Side-chain changes in a minibinder against bacterial catalase

The binder covered a largely helical surface of a bacterial catalase, where exposed hydrophobic side chains lay among arginines and lysines. All structures and binding outcomes reported here came from computation, and none was measured.

Target sequence: MNSVSRENAVKHFRTVTRHRHEVMKNCFRAGIPLQGLTHDLSKFSIEEFSYGVKYFQGTRSPHEGERDEYGFSYAWMHHKGRNKHHFEYWTDYDPVTRLMSPVKMPLKYVKEMFCDRVAASKIYMKDNYNNGSALAYFMKGKKTRMIHPETSALLEKLLVMLKNKGERKTFAYIRKLRHY

Starting binder, 67 residues: MSLAIQREIMRRYFRYLRSFARRILRFLRKNASGGGSNGDFLKELIEAFEEDLEDLDDIEEDIDEYD

Folding the sequences together gives this model.
Amino acid sequence: MNSVSRENAVKHFRTVTRHRHEVMKNCFRAGIPLQGLTHDLSKFSIEEFSYGVKYFQGTRSPHEGERDEYGFSYAWMHHKGRNKHHFEYWTDYDPVTRLMSPVKMPLKYVKEMFCDRVAASKIYMKDNYNNGSALAYFMKGKKTRMIHPETSALLEKLLVMLKNKGERKTFAYIRKLRHY
Amino acid sequence: MSLAIQREIMRRYFRYLRSFARRILRFLRKNASGGGSNGDFLKELIEAFEEDLEDLDDIEEDIDEYD
């Protein structure tokens, strides 16, 4: 491994770990601490970590570098197939429509998805982060996601609540939420 | 799940993580005394694990203060 690859390995490790630590805090606040503790451990698998190191840029996702070279990201395909907090996991063939279709996410994974998106926004935006940041990002991609309408509506509701009422009230609401 | 129960879950898990990280650090420190690019790489990795241990302390403090 050359010096650039070793430097990128350390940087990628720290990036993944910093993200997981932020998610752990959010998941504790949301009432799902065990999910926070195990969040994204697949990023340390050979199948994901090696691509994260190879395509590490610091400014954008390594998956984008993979897509530039191969037209798709193997690491992302591996990741979404093993991490139920991504709505892309919750898809299945619908025999009526004969299309791959979104399935309603179990509530505990919608909670983890919220925690993950807030954590990612804080790390990406740094000093520019505010309670509306995750909602703004969500709205940019809203019409292109293969996500169940009820799941999309709940995630949006939580992100709007975060913007309008702040973290403390939003996490208190999430802790009490039992169905959707 | 109550915050008290959640704190206990987190503390128990962090105890195992600290023990694991300290074992890894002992191994890395023994092997980092050599010079050159391998020694420099191990020193960078040592710093990363030291920061992770500090992060765990910070997270536990945040959890203890949250109400």
């Amino acid at each position: 491994m050359n010096s650039v690859s070793r430097e990128n390995a350390v940087k990628h490790f720290r990036t993944v770990t910093r993200h997981r630590h932020e998610v752990m805090k959010n998941c504790f606040r949301a009432g799902i601490p065990l999910q926070g503790l195990t969040h994204d451990l697949s990023k340390f698998s050979i199948e994901e970590f090696s691509y994260g190191v190879k395509y590490f840029q610091g400014t954008r996702s390594p998956h984008e570098g993979e897509r530039d070279e191969y037209g798709f990201s193997y690491a992302w395909m591996h990741h979404k197939g093993r991490n139920k907090h991504h709505f892309e996991y919750w898809t299945d063939y619908d025999p009526v429509t004969r299309l791959m279709s979104p399935v309603k996410m179990p509530l505990k994974y919608v909670k983890e998805m919220f925690c993950d998106r807030v954590a990612a926004s804080k790390i990406y935006m740094k000093d520019n982060y505010n309670n509306g940041s995750a909602l703004a990002y969500f709205m940019k991609g809203k019409k292109t996601r293969m996500i169940h309408p009820e799941t999309s509506a709940l995630l949006e509701k939580l992100l709007v609540m975060l913007k309008n009422k702040g973290e403390r009230k939003t996490f208190a609401y999430i802790r009490k939420l039992r169905h959707y | 799940m109550s915050l008290a129960i959640q704190r206990e879950i987190m503390r128990r898990y962090f105890r195992y993580l600290r023990s694991f990280a300290r074992r890894i650090l002992r191994f890395l420190r023994k092997n980092a005394s050599g010079g050159g690019s391998n020694g420099d790489f191990l020193k960078e990795l040592i710093e990363a694990f030291e920061e992770d241990l500090e992060d765990l302390d910070d997270i536990e403090e945040d959890i203890d203060e949250y109400d």

The binder's first helix lay against target F28, P33 and L37, and its second ran from target R6 past F13 and H21 to K25. Each variant was built on and compared with the baseline, the best design up to that point.

L3→R in the binder was expected to lower affinity sharply. Binder L3, early in the first helix, had rested on target F28, and the variant could not be placed reliably on the target. A charged side chain was probably a poor partner for that aromatic ring.

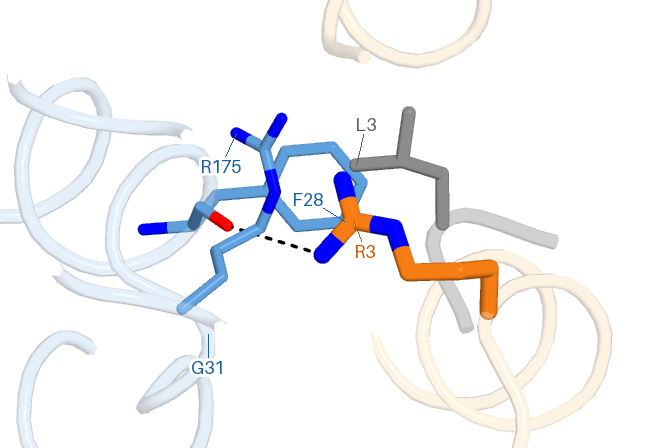
L3→R near target F28, G31 and R175, with the old side chain in gray, the new in orange and target residues in blue. In every panel, a dashed line is a polar contact in that particular model; the text goes by what most predictions agree on, which may be fewer bonds.

Under L3→K + I59→V, predicted affinity moved far downward, again without a dependable bound structure. Lysine put another positive charge where leucine had met target F28, while valine shortened a second-helix side chain lying against target H21 and K25. The two effects could not be separated.

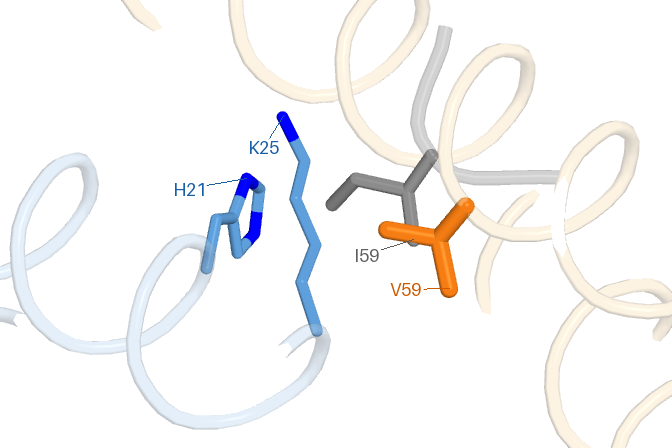
I59→V with target H21 and K25.

After Q6→V, the binder showed a large predicted loss in affinity, and its position on the target became uncertain. Binder Q6, in the first helix, had touched target F28, G31 and P33. Valine is shorter, nonpolar and less suited to helices, any of which may have mattered.

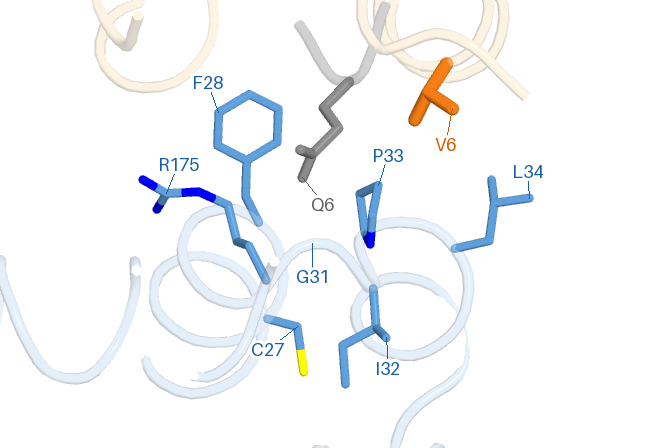
Q6→V with target F28, G31, P33 and R175.

F41→E yielded a much looser binder in the model, with no well-defined complex. Binder F41, in the second helix, had packed against target R6 and V10. Glutamate could in principle pair with the arginine, but apparently could not replace the ring's broad nonpolar surface.

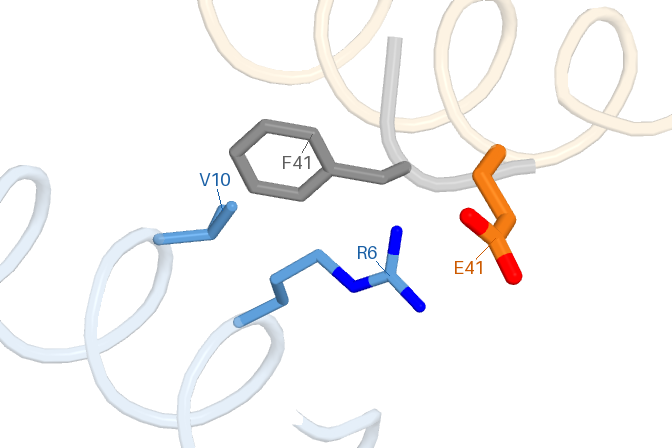
F41→E, overlaid on the earlier design's pose, with target R6 and V10.

N38→D + D55→S, both in the second helix, was predicted to favor binding and became the baseline. Binder D38 formed a salt bridge with target R6, where asparagine had made a hydrogen bond, and the smaller S55 kept a hydrogen bond to target H21. Binder M10 also gained contact with target F28, while D52 drew away from target H21. The new charge pair was a plausible contributor, although neither change was tested alone.

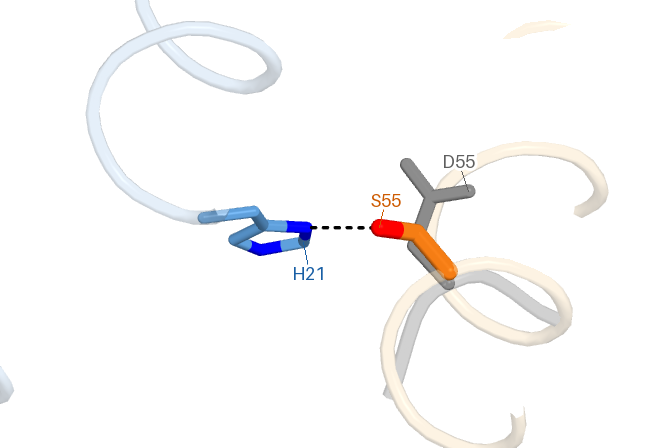
D55→S with target H21.

D52→V + Y66→Q was expected to lower affinity. Binder D52 had only grazed the target, and valine settled against target F13. In the binder's terminal loop, however, Y66 had packed on target F28 and R29 and hydrogen-bonded to target R175, whereas glutamine scarcely reached the surface. Binder L3 and Q6 also left target F28, suggesting that disruption around this ring outweighed the new contact.

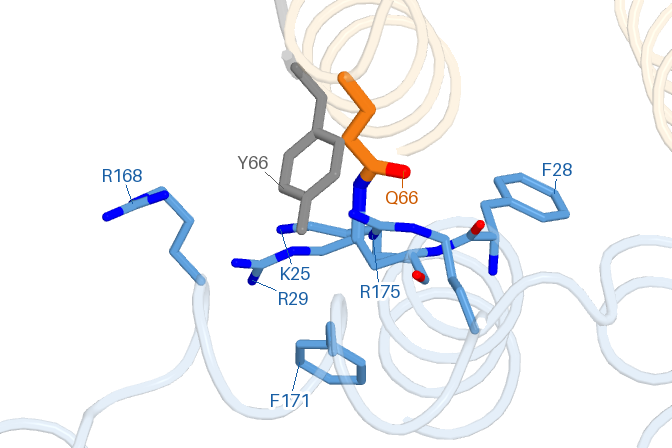
Y66→Q with target F28, R29 and R175.

Under F49→Y, computed affinity moved downward. Either ring at this second-helix position lay against target F13, while the distant salt bridge between binder D62 and target K25 disappeared. The local contacts did not explain the loss.

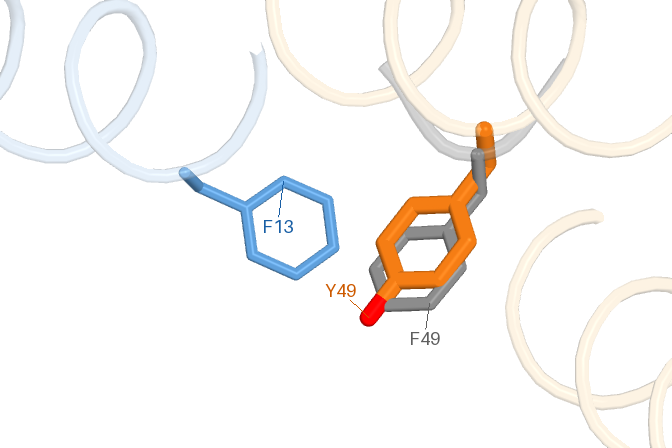
F49→Y with target F13.

After M10→V + I59→L, the modelled affinity fell far below the baseline. Binder M10 had extended from the first helix to target F28, P33 and L37, and the shorter valine hardly touched them. Binder L59 kept its contacts with target H21 and K25 and added M24. Elsewhere, binder M1 and Q6 lost contact with target P33 and G31, respectively, and D62 lost a salt bridge to target R29.

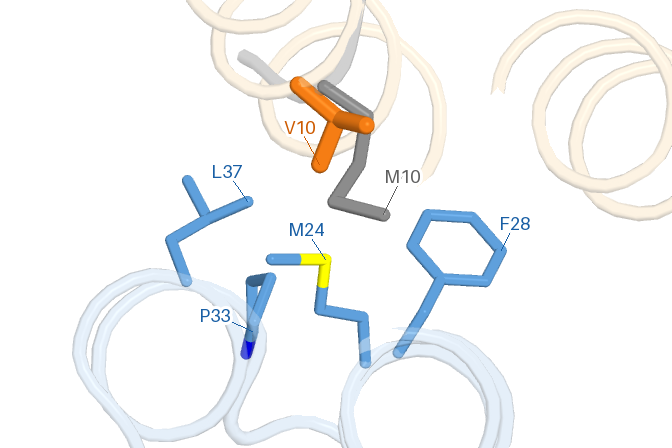
M10→V with target M24, F28, P33 and L37.

I59→L alone yielded a looser binder in the prediction. Leucine again reached target M24, but binder F14 lost contact with that residue, and M1 and Q6 lost the same contacts as before. The differently branched side chain may have shifted the first helix. The milder decline implied that M10→V had added to the preceding loss.

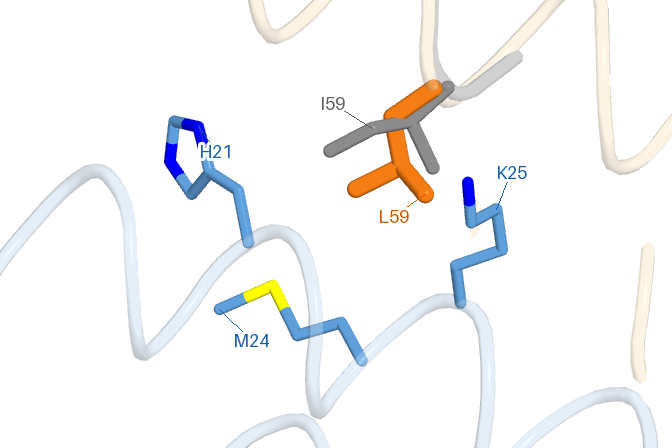
I59→L with target H21, M24 and K25.

S37→G + D67→S had a roughly neutral influence on predicted binding and was not retained. Glycine gave up the hydrogen bonding between binder S37, in the second helix, and target R6. The binder's last residue only brushed target R168 in either form. A salt bridge from binder E47 to target R14 also disappeared, so these polar contacts appeared dispensable.

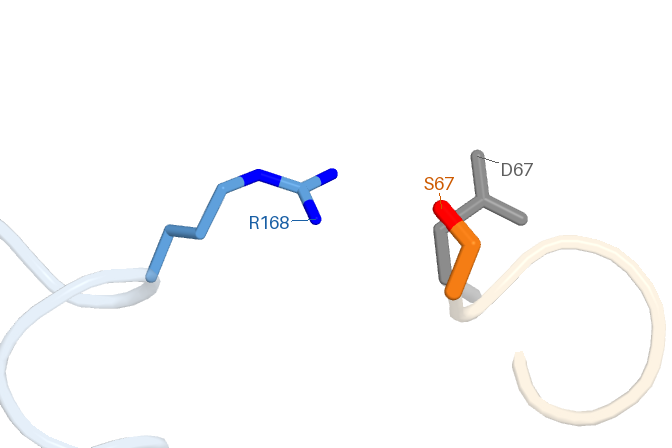
D67→S with target R168.

F41→M + E51→H was expected to reduce affinity substantially, and no reliable pose emerged. Methionine replaced the rigid ring against target R6 and V10 with a flexible chain. Histidine removed the negative charge with which binder E51, in the second helix, had paired with target R14. Either change could have been responsible.

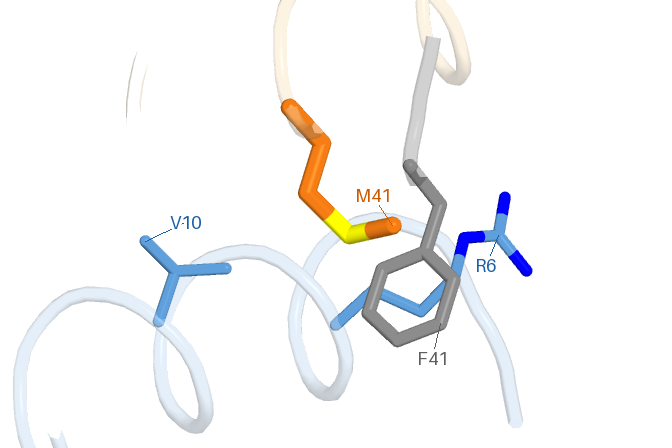
F41→M with target R6 and V10.

Under Y66→S, predicted affinity dropped steeply and the binding position was unresolved. Serine kept a hydroxyl but lacked the ring that had covered target F28 and R29 and carried that hydroxyl out to target R175. Together with the glutamine variant, this suggested a need for tyrosine's bulk and reach.

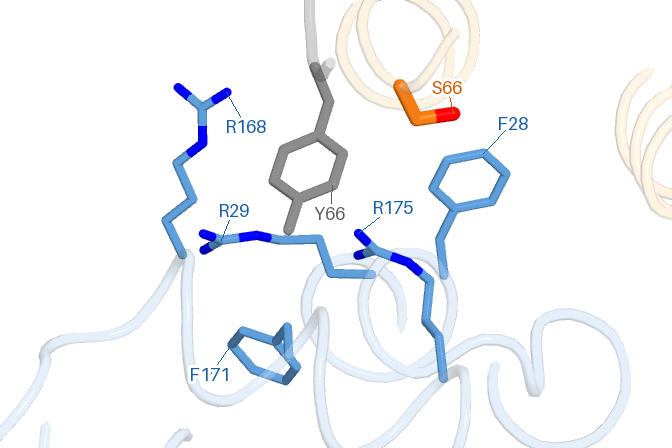
Y66→S with target F28, R29 and R175.

After F41→Q, the binder showed a large computed loss in affinity and no trustworthy placement. Because glutamine is neutral, charge alone was unlikely to explain the earlier glutamate result. Every replacement tried at this position was consistent with a preference for an aromatic ring against target R6 and V10.

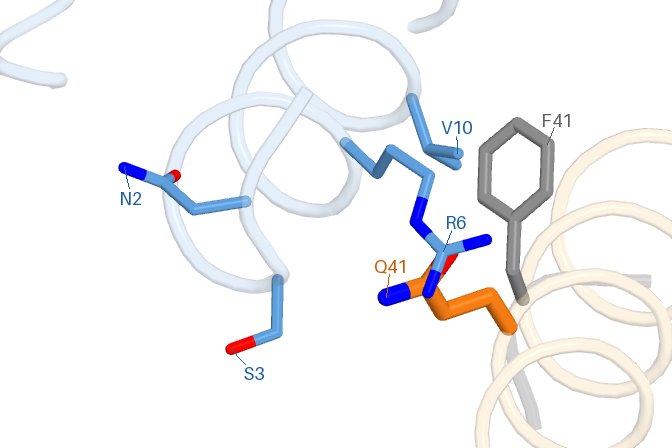
F41→Q, overlaid on the earlier design's pose, with target R6 and V10.

A48→M + D52→E yielded a binder predicted to be about equivalent to the baseline, which was kept. In the middle of the second helix, M48 touched target V10 and F13, where alanine had touched F13 and R14, and the longer E52 hydrogen-bonded to target H21. These gains may have been offset as binder M10, E47 and L56 lost contacts with target F28, R14 and H21, respectively.

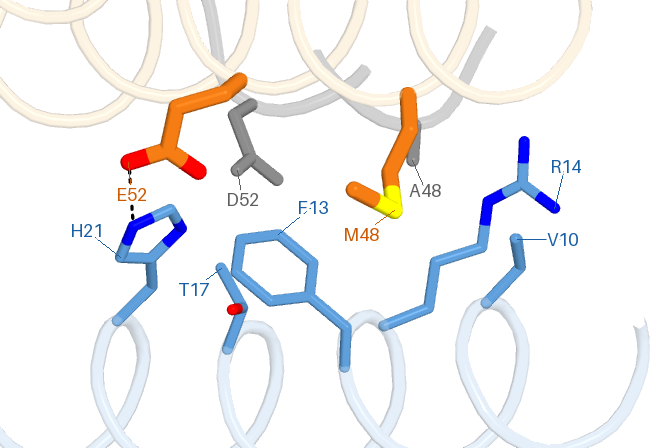
A48→M + D52→E with target V10, F13, R14 and H21.

Q6→E favored binding in the model and was carried forward. Binder E6 still packed on target F28 and P33, though no longer on G31, and formed a salt bridge with target R175. Glutamate has nearly the shape of glutamine, so the added charge was the likely source of the gain. Elsewhere, binder D52 regained contact with target H21, while D62 lost its pairing with target R29.

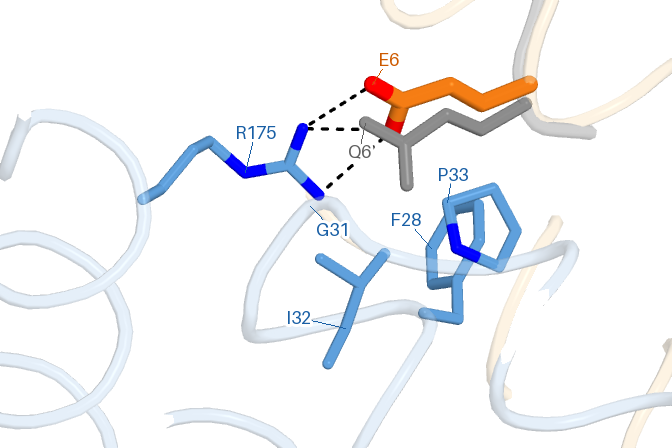
Q6→E with target F28, P33 and R175.

E6→T + S55→Q was expected to lower affinity. Binder T6 stayed against target F28 and P33 but lost the salt bridge to target R175, while Q55 hydrogen-bonded to target H21 as serine had. New packing by binder M1, L3 and I9 did not compensate. The missing charge pair was a likely cause, although an effect of Q55 could not be excluded.

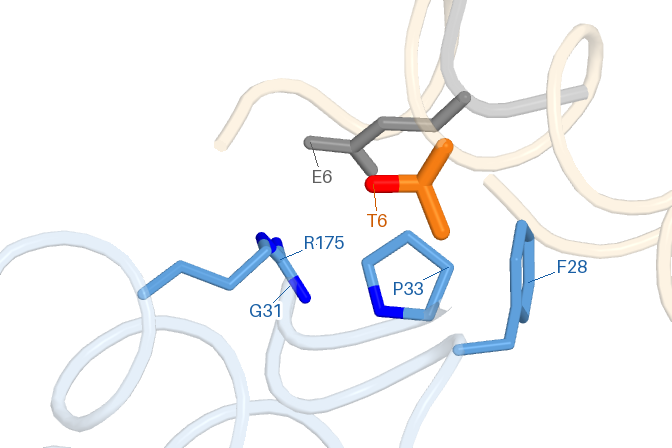
E6→T with target F28, P33 and R175.

Under D52→V + D62→E, predicted affinity moved upward, and both changes were kept. Binder V52 traded contact with target H21 for hydrophobic packing on target F13. Late in the second helix, binder D62 had barely met target K25, whereas the longer glutamate lay along it and formed a salt bridge with target R29. Neither change was isolated, but the result fitted the view that Y66→Q had driven the earlier loss when paired with D52→V.

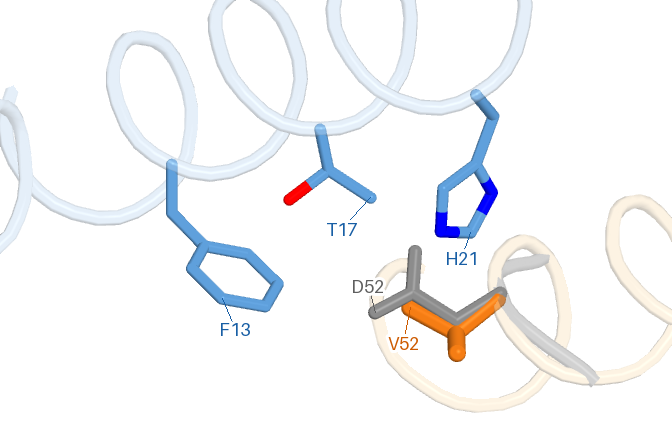
D52→V with target F13, T17 and H21.

This last variant was the best overall. It carried Q6→E + N38→D + D52→V + D55→S + D62→E, had a confidently modelled interface and was predicted to bind far better than the starting design.

Final binder: MSLAIEREIMRRYFRYLRSFARRILRFLRKNASGGGSDGDFLKELIEAFEEVLESLDDIEEEIDEYD

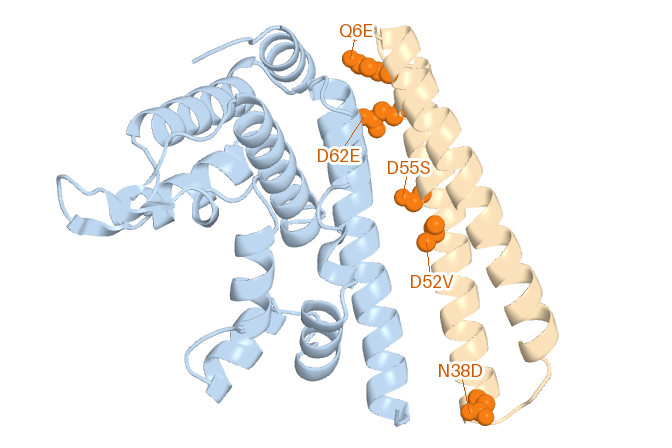
The final complex, with the target in pale blue, the binder in pale orange and side chains that differ from the start as orange spheres.

Overall, the predictions favored hydrophobic anchors bordered by acidic side chains. At one end, the target patch around F28 was best served by leucine at binder position 3, a long methionine at 10 and tyrosine at 66. At the other, target R6 and V10 called for phenylalanine at binder position 41. Between them, the favored design kept binder F49 and I59, with V52 against target F13 and S55 hydrogen-bonded to target H21.

Among the charge pairs, binder E6 with target R175 had the clearest support. Binder D38, E51 and E62, facing target R6, R14 and R29, were also part of the favored design, but were only tested alongside other changes. The predictions argued against a positive charge at binder position 3, short branched side chains at 6 or 10, and loss of the ring at 41 or 66. Even the conservative changes F49→Y and I59→L were disfavored.